# Designing a minibinder against a DUF559 domain-containing protein

The target is a DUF559 domain-containing protein, possibly just one domain of it. Its site is largely helical and faces the strands of a 94-residue minibinder.

Target sequence: MTTFKEDQRRNSQPVARSRVPPKFKKPVSKGEQMLCSQLDIMKIGYEQEFRFNPDRRWKADFRIEGYQILVEVEGGAFCNGRHTRGQGYTDDCEKYSTAAAMGWTVIRGTTNQVKEGLVLKWIELAMERAKVA

Starting binder: DELEEIPEAVEALAEALVADENGPYAVEILPDGTLATIRVENRRQLRSVERQFRRHGLRLESSHARRRGDEIYILALLRMPSGNEFWVLIILPQ

This is the structural model for those sequences.
Amino acid sequence: MTTFKEDQRRNSQPVARSRVPPKFKKPVSKGEQMLCSQLDIMKIGYEQEFRFNPDRRWKADFRIEGYQILVEVEGGAFCNGRHTRGQGYTDDCEKYSTAAAMGWTVIRGTTNQVKEGLVLKWIELAMERAKVA
Amino acid sequence: DELEEIPEAVEALAEALVADENGPYAVEILPDGTLATIRVENRRQLRSVERQFRRHGLRLESSHARRRGDEIYILALLRMPSGNEFWVLIILPQ
Repeated sequence: MTTFKEDQRRNSQPVARSRVPPKFKKPVSKGEQMLCSQLDIMKIGYEQEFRFNPDRRWKADFRIEGYQILVEVEGGAFCNGRHTRGQGYTDDCEKYSTAAAMGWTVIRGTTNQVKEGLVLKWIELAMERAKVA
Repeated sequence: DELEEIPEAVEALAEALVADENGPYAVEILPDGTLATIRVENRRQLRSVERQFRRHGLRLESSHARRRGDEIYILALLRMPSGNEFWVLIILPQ
């Protein structure tokens, strides 16, 4: 079964949709939930699971609406295990370097850094810089 | 049930603030009920809001303040006795 696709359109564009089976849905992490709440409170628009490279399956946890800003909320240092394995680390380097080379600001933080407000602070700094550039 | 516990806690806090003798406060609850914005006029009212947190068993887990124009935005993470957490935004004039 296909998923309903998130509408990438502006308000005037038609949309394609599909449906996804729920069997292997991964819950949104606590850090991602916290950041959603913070962004909602601050009235900062965002898209979740944003695909920034049409040639790859890479998705960023967040894209800040109206800006070239990607945000990744990473679990604890040992939570996923992905960042402690050589291939996972190498894949992440390629992903984030590619995003940076494409002109994206890439913000990465842990759940604790989200809780401390640091990730939100970095997002706001990046937004302010984009306004004056 | 976390989906109902957080909105109930947010609603209870909002009701307490409406009744607070140090008010009035401007309180806004998001449509999903999981977040409140509390506008205070001065630091005396801010201290009253903090007292209401304690009266409801809400523990301040973290907070950070950020200047936005002529206002200070204080983003506070509150923890309920159950362990569930939710955000409130306190807006204070500079």

All structures and outcomes here come from computation, and none from experiment. Replacements are always in the binder. Each variant is built on and compared with the baseline, the best design so far, and its replacements carry forward only if it becomes the new baseline.

## The charged rim and the middle of the sheet

What do p.Glu28Trp in strand 1 and p.Arg66Gln in strand 3 do together?

Result: Predicted binding is weaker. Binder Glu28 only grazes target Lys43, whereas Arg66 lies against target Lys121 and forms a salt bridge with Glu124. Neutral glutamine would lose that charge pairing, but the variant's placement is uncertain and neither replacement is tested alone.

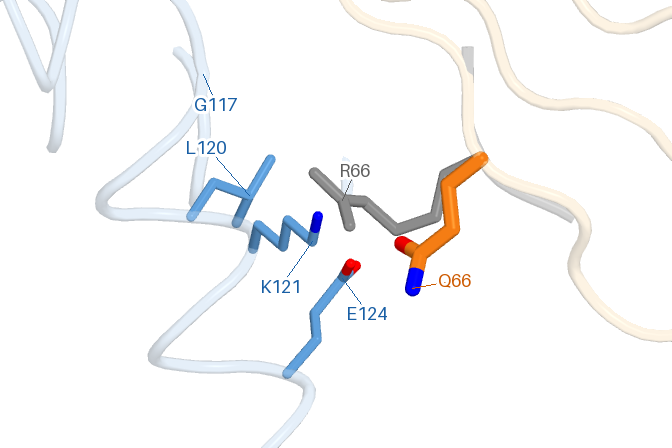
The p.Arg66Gln replacement on the baseline pose, old side chain gray and new orange, with target Gly117, Leu120, Lys121 and Glu124 in blue. These views use one predicted model apiece and draw its polar contacts as dashes; the text goes by what most predictions agree on, which may be fewer bonds.

How does p.Leu75Tyr in strand 4 fare?

Result: Computed binding goes down. Binder Leu75 rests on target Gln38. Tyrosine adds a ring and a hydroxyl, but no reliable pose shows how either is accommodated.

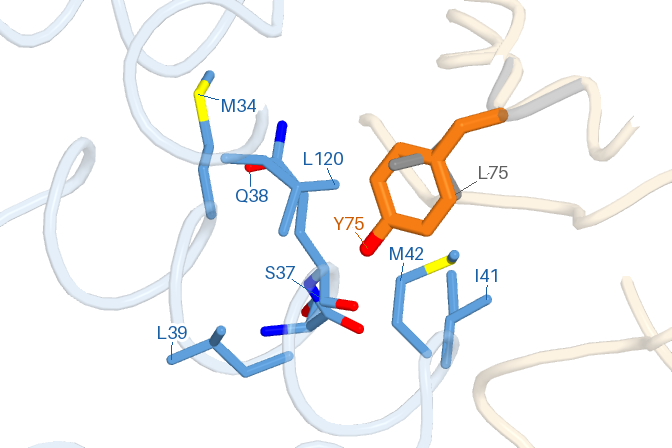
The p.Leu75Tyr replacement on the baseline pose, near target Gln38, Ile41, Met42 and Leu120.

What about p.Leu75Phe?

Result: Predicted binding is essentially unchanged, so leucine stays. Phenylalanine keeps the contact with target Gln38 and also reaches Ile41, Met42 and Leu120, without evident benefit. Since a ring fits, tyrosine's problem may be its hydroxyl among these largely nonpolar neighbors.

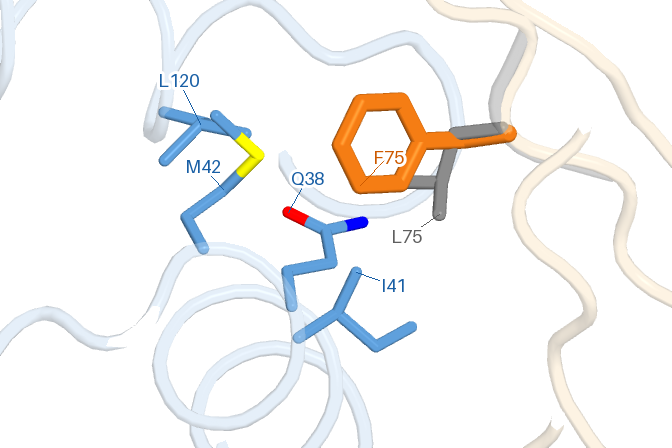
The p.Leu75Phe replacement in the new pose, with target Gln38, Ile41, Met42 and Leu120.

What follows from p.Glu85Pro in strand 5?

Result: The variant is inferior by the score. Binder Glu85 forms salt bridges with target Lys30 and Lys115. Proline removes the charge and suits strands poorly; with no dependable pose, either could be responsible.

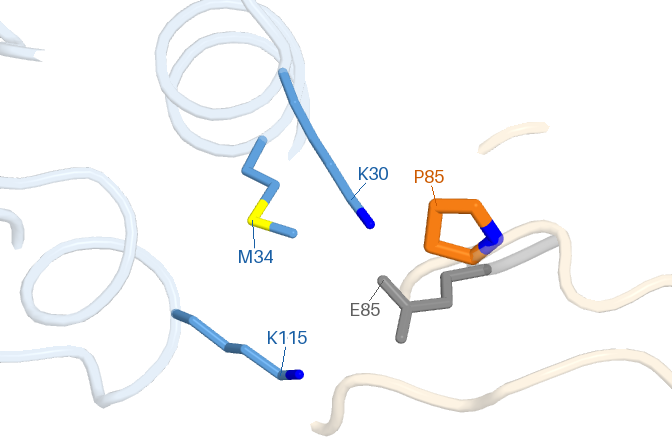
The p.Glu85Pro replacement on the baseline pose, with target Lys30, Met34 and Lys115.

How do p.Glu85Tyr and p.Val88Glu perform?

Result: By the model, binding is less likely. Tyrosine cannot form those salt bridges, and glutamate replaces a strand-favoring valine that just brushes target Ile41. Both may matter, though the new contacts are unresolved.

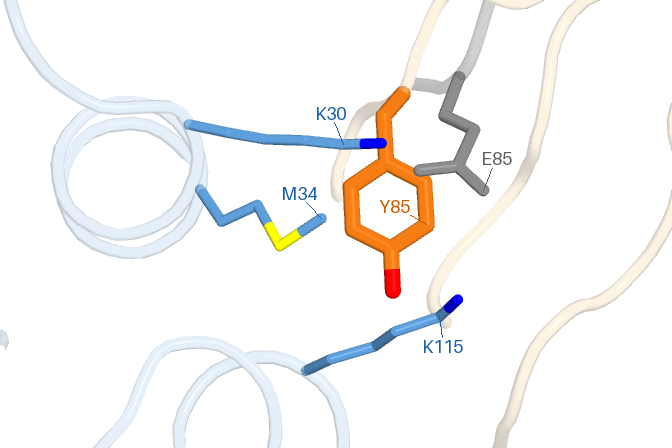
The p.Glu85Tyr replacement on the baseline pose, with target Lys30, Met34 and Lys115.

## Around target Gln38, Ile41 and Met42

What happens with p.Tyr73Trp in strand 4 and p.Trp87Tyr in strand 5?

Result: Computed binding goes up sharply, and this variant becomes the baseline. Binder Trp73 retains the contact with target Met42 and adds Lys43. Binder Tyr87 still touches target Ser37 and Gln38, trades Lys115 for Ile41, and hydrogen-bonds to Gln38. The pose shifts, bringing binder His64 against target Leu120 and Lys121. A broader ring at 73 and a slimmer, hydroxyl-bearing one at 87 plausibly fit better, but their shares cannot be separated.

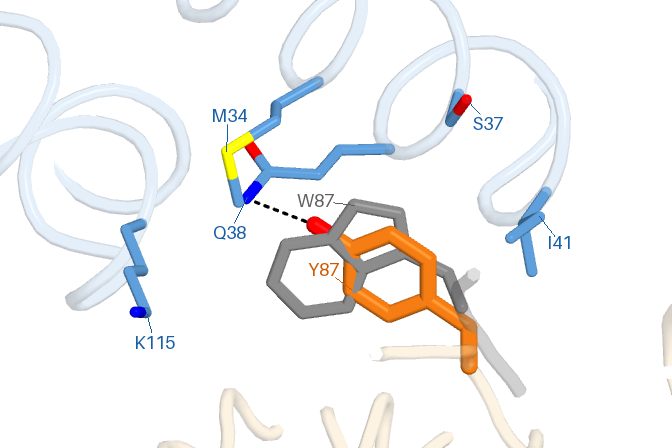
The p.Trp87Tyr replacement, with target Met34, Ser37, Gln38, Ile41 and Lys115.

What do p.Ser63Arg and p.Arg68Trp do in strand 3?

Result: Predicted binding is much weaker. Binder Arg68 hydrogen-bonds to the backbone of target Met42 and touches Lys43; in the shifted pose, tryptophan merely leans on Met42. Binder position 63 loses its faint contact with target Glu116. The missing hydrogen bond may contribute.

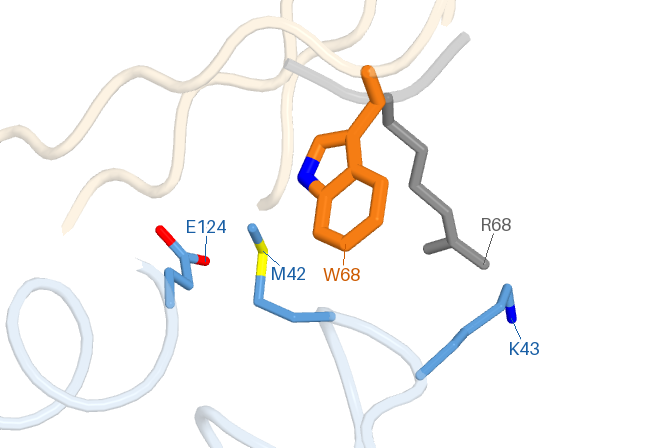
The p.Arg68Trp replacement, with target Met42, Lys43 and Glu124.

How does p.Ser62Ala in strand 3 fare alongside p.Leu75Arg?

Result: The pair is far inferior by the score. Binder Ser62 hydrogen-bonds to the backbone of target Lys115, which alanine's side chain cannot do. Arginine would put a charge where binder Leu75 now meets target Gln38, Ile41 and Met42. Either could hurt, and the model cannot place the variant reliably.

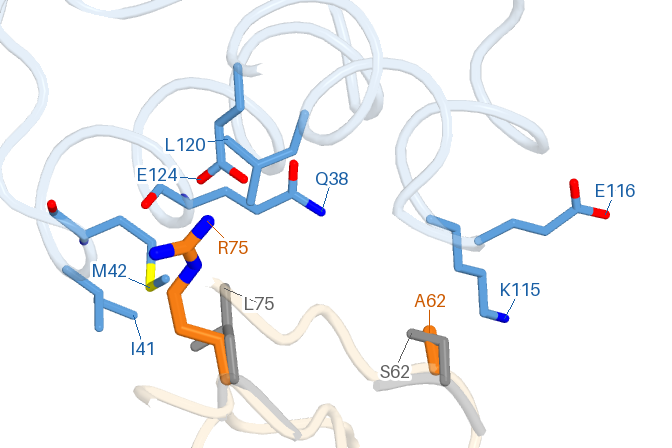
The p.Leu75Arg and p.Ser62Ala replacements on the baseline pose, near target Gln38, Ile41, Met42, Lys115 and Glu116.

What is the effect of p.Arg68Pro with p.Glu85Gln?

Result: Computed binding goes down steeply. Proline loses the bond to target Met42, makes no lasting contact and may distort its strand. Glutamine turns the salt bridge with target Lys115 into a hydrogen bond. The binder also moves, and its Tyr87 leaves target Ser37.

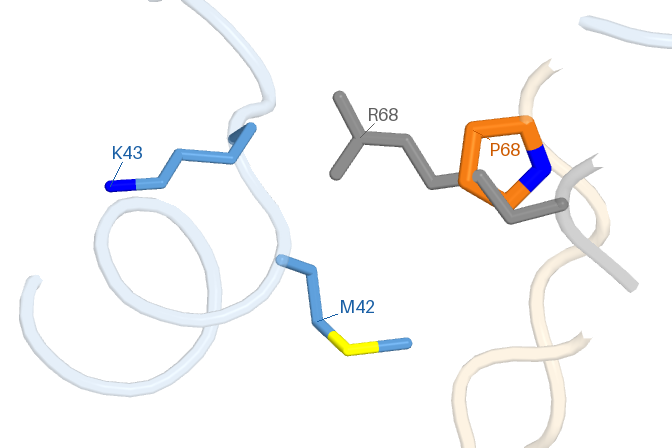
The p.Arg68Pro replacement, with target Met42 and Lys43.

## The patches at target Leu120 and Ile41

What comes of p.Arg66Leu with p.Arg79Val in strand 4?

Result: This variant is much less likely to bind, by the model. Leucine touches target Met42, Leu120 and Lys121 but gives up the Glu124 salt bridge, which binder Arg68 takes over in a shifted pose. Valine removes a positive charge near target Lys115, seemingly a relief. Binder His64, however, parts from target Leu120 and Lys121, so the rearrangement may cost more than it returns.

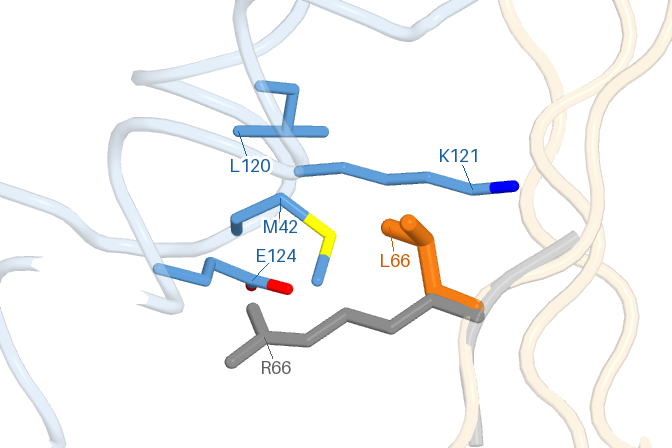
The p.Arg66Leu replacement in the new pose, with target Met42, Leu120, Lys121 and Glu124.

How does p.Leu89Glu in strand 5 compare?

Result: Predicted binding is far weaker. Binder Leu89 sits against target Ile41. No trustworthy pose emerges, but burying a carboxylate on that hydrophobic side chain is probably costly.

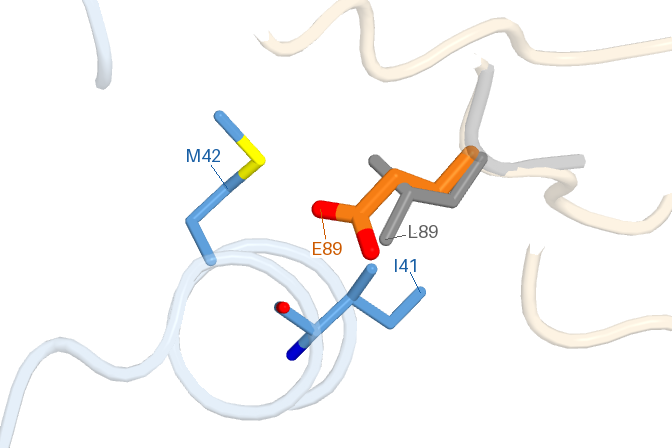
The p.Leu89Glu replacement on the baseline pose, with target Ile41 and Met42.

What does p.His64Phe do in strand 3?

Result: Predicted binding is much stronger, making this the new baseline. Histidine touches target Leu120 and Lys121 and hydrogen-bonds to Glu124. As the pose shifts, phenylalanine settles against target Gln38, Glu116, Gly117 and Leu120, and binder Arg66 gains contact with target Leu120 and Lys121. Glycine's lack of a side chain likely leaves room for a nonpolar ring, whose burial seems to outweigh the lost hydrogen bond.

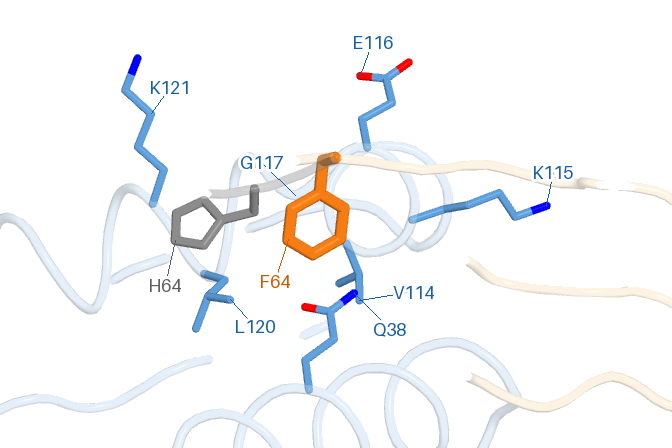
The p.His64Phe replacement, near target Gln38, Glu116, Gly117, Leu120 and Lys121.

What happens with p.Phe64Arg and, in strand 4, p.Leu77Tyr?

Result: By the score, the variant is greatly inferior. A charged chain replaces the ring on target Gly117 and Leu120, while a bulkier residue replaces the leucine on target Lys115. Either may spoil the packing, but the new arrangement is uncertain.

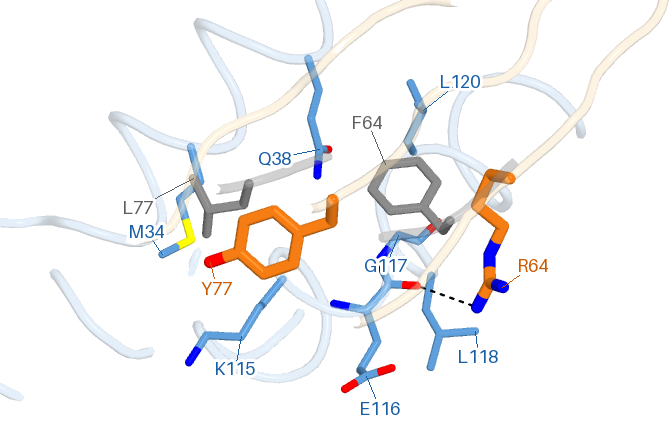
The p.Phe64Arg and p.Leu77Tyr replacements, near target Gln38, Lys115, Gly117 and Leu120.

## Strand 5 and the surrounding sheet

How do p.Phe64Thr and p.Tyr87Val fare?

Result: Computed binding drops a long way. Threonine only skims target Glu116 and Gly117, and valine scarcely reaches the helix around target Gln38, losing the hydrogen bond. The binder shifts, and its Trp73 leaves target Ile41. These short side chains probably cannot fill the space the rings occupy.

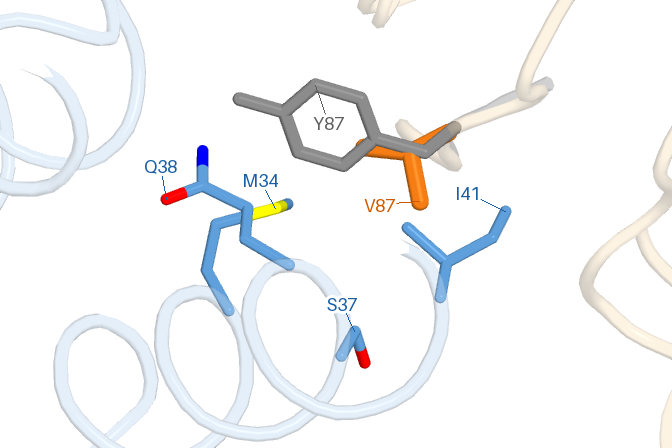
The p.Tyr87Val replacement in the new pose, with target Met34, Ser37, Gln38 and Ile41.

And p.Tyr87Ile alone?

Result: Predicted binding is weaker. Isoleucine touches target Met34 and Ile41 but loses Ser37 and Gln38, including the hydrogen bond. Although the shifted pose restores binder Glu85's salt bridge to target Lys115, tyrosine's reach and hydroxyl appear to be worth more.

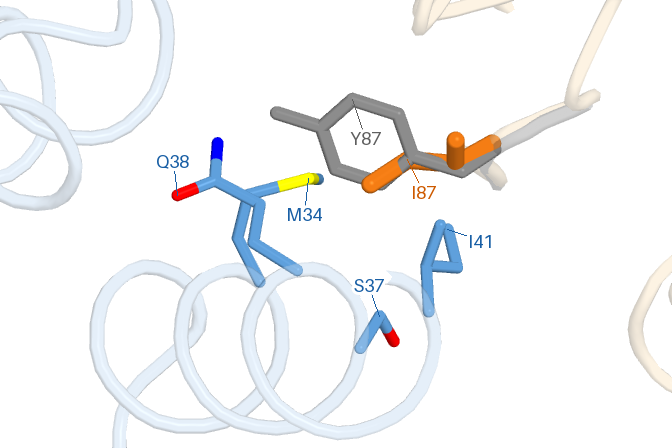
The p.Tyr87Ile replacement in the new pose, with target Met34, Ser37, Gln38 and Ile41.

What do p.Arg66Lys and p.Glu85Arg change?

Result: Computed binding goes down. Lysine keeps the salt bridge with target Glu124 but loses Lys121. Binder Glu85 has no stable contact in this baseline, whereas arginine approaches target Lys30 and Lys115, suggesting repulsion. The pose shifts too, breaking binder Arg68's bond to target Met42.

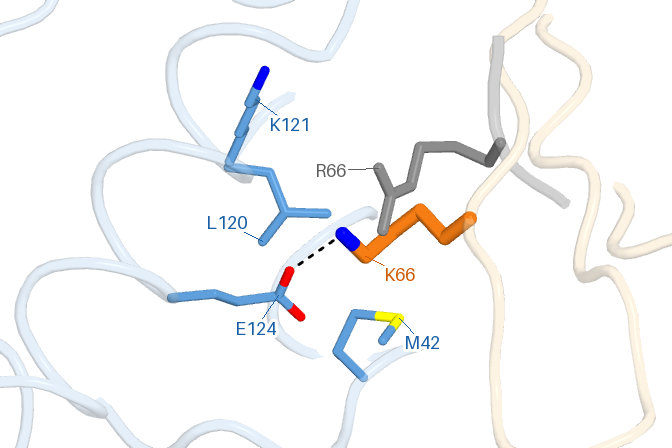
The p.Arg66Lys replacement, with target Met42, Leu120, Lys121 and Glu124.

How does p.Leu35Tyr in strand 2 combine with p.Tyr87His?

Result: The model finds binding less likely. Binder Tyr35 keeps target Ile41 and adds Asp40, while histidine hydrogen-bonds to target Ser37 instead of Gln38. In the altered pose, binder Arg66 leaves target Leu120 and binder Arg68 loses its backbone hydrogen bond, which may outweigh the new contacts.

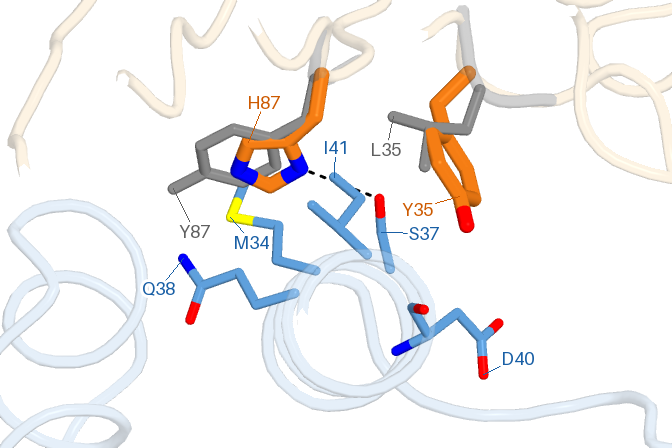
The p.Tyr87His and p.Leu35Tyr replacements in the new pose, near target Ser37, Gln38, Asp40 and Ile41.

## The whole interface

The best design carries p.His64Phe, p.Tyr73Trp and p.Trp87Tyr. Its predicted binding is far stronger than the starting binder's, and its interface is modelled with confidence.

Final binder: DELEEIPEAVEALAEALVADENGPYAVEILPDGTLATIRVENRRQLRSVERQFRRHGLRLESSFARRRGDEIWILALLRMPSGNEFYVLIILPQ

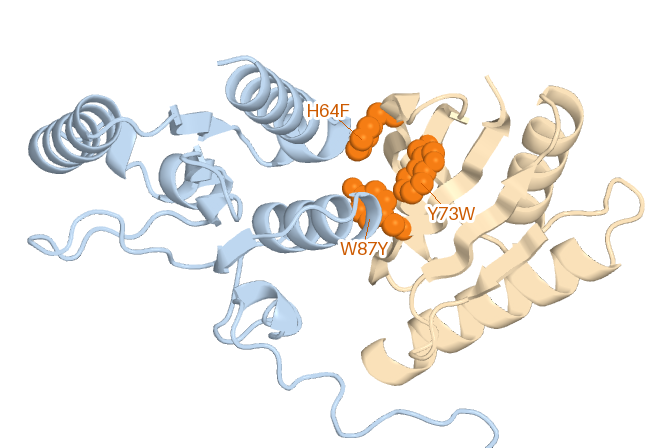
The final complex, target pale blue and binder pale orange, with side chains that differ from the start as orange spheres.

The predictions favor a sheet that presents aromatic and aliphatic side chains to the target's helices. The clearest single preference is binder Phe64 against target Gly117 and Leu120. Binder Tyr87, hydrogen-bonded to target Gln38, outperforms isoleucine, while Trp73, on target Ile41 and Met42, is supported only together with Tyr87. Binder leucines 35, 75 and 89 cover target Ile41, with phenylalanine tolerated at 75, and Leu77 lies along target Lys115.

Around this core, the favored design pairs binder Arg66 with target Glu124 and uses binder Ser62 and Arg68 to hydrogen-bond to the target backbone at Lys115 and Met42, respectively, although these positions change only in double replacements. The predictions disfavor tyrosine at binder position 75, proline at 85 and glutamate at 89. Less directly, they argue against arginine at 64, 75 or 85, proline at 68, and shrinking the rings at 64 and 87.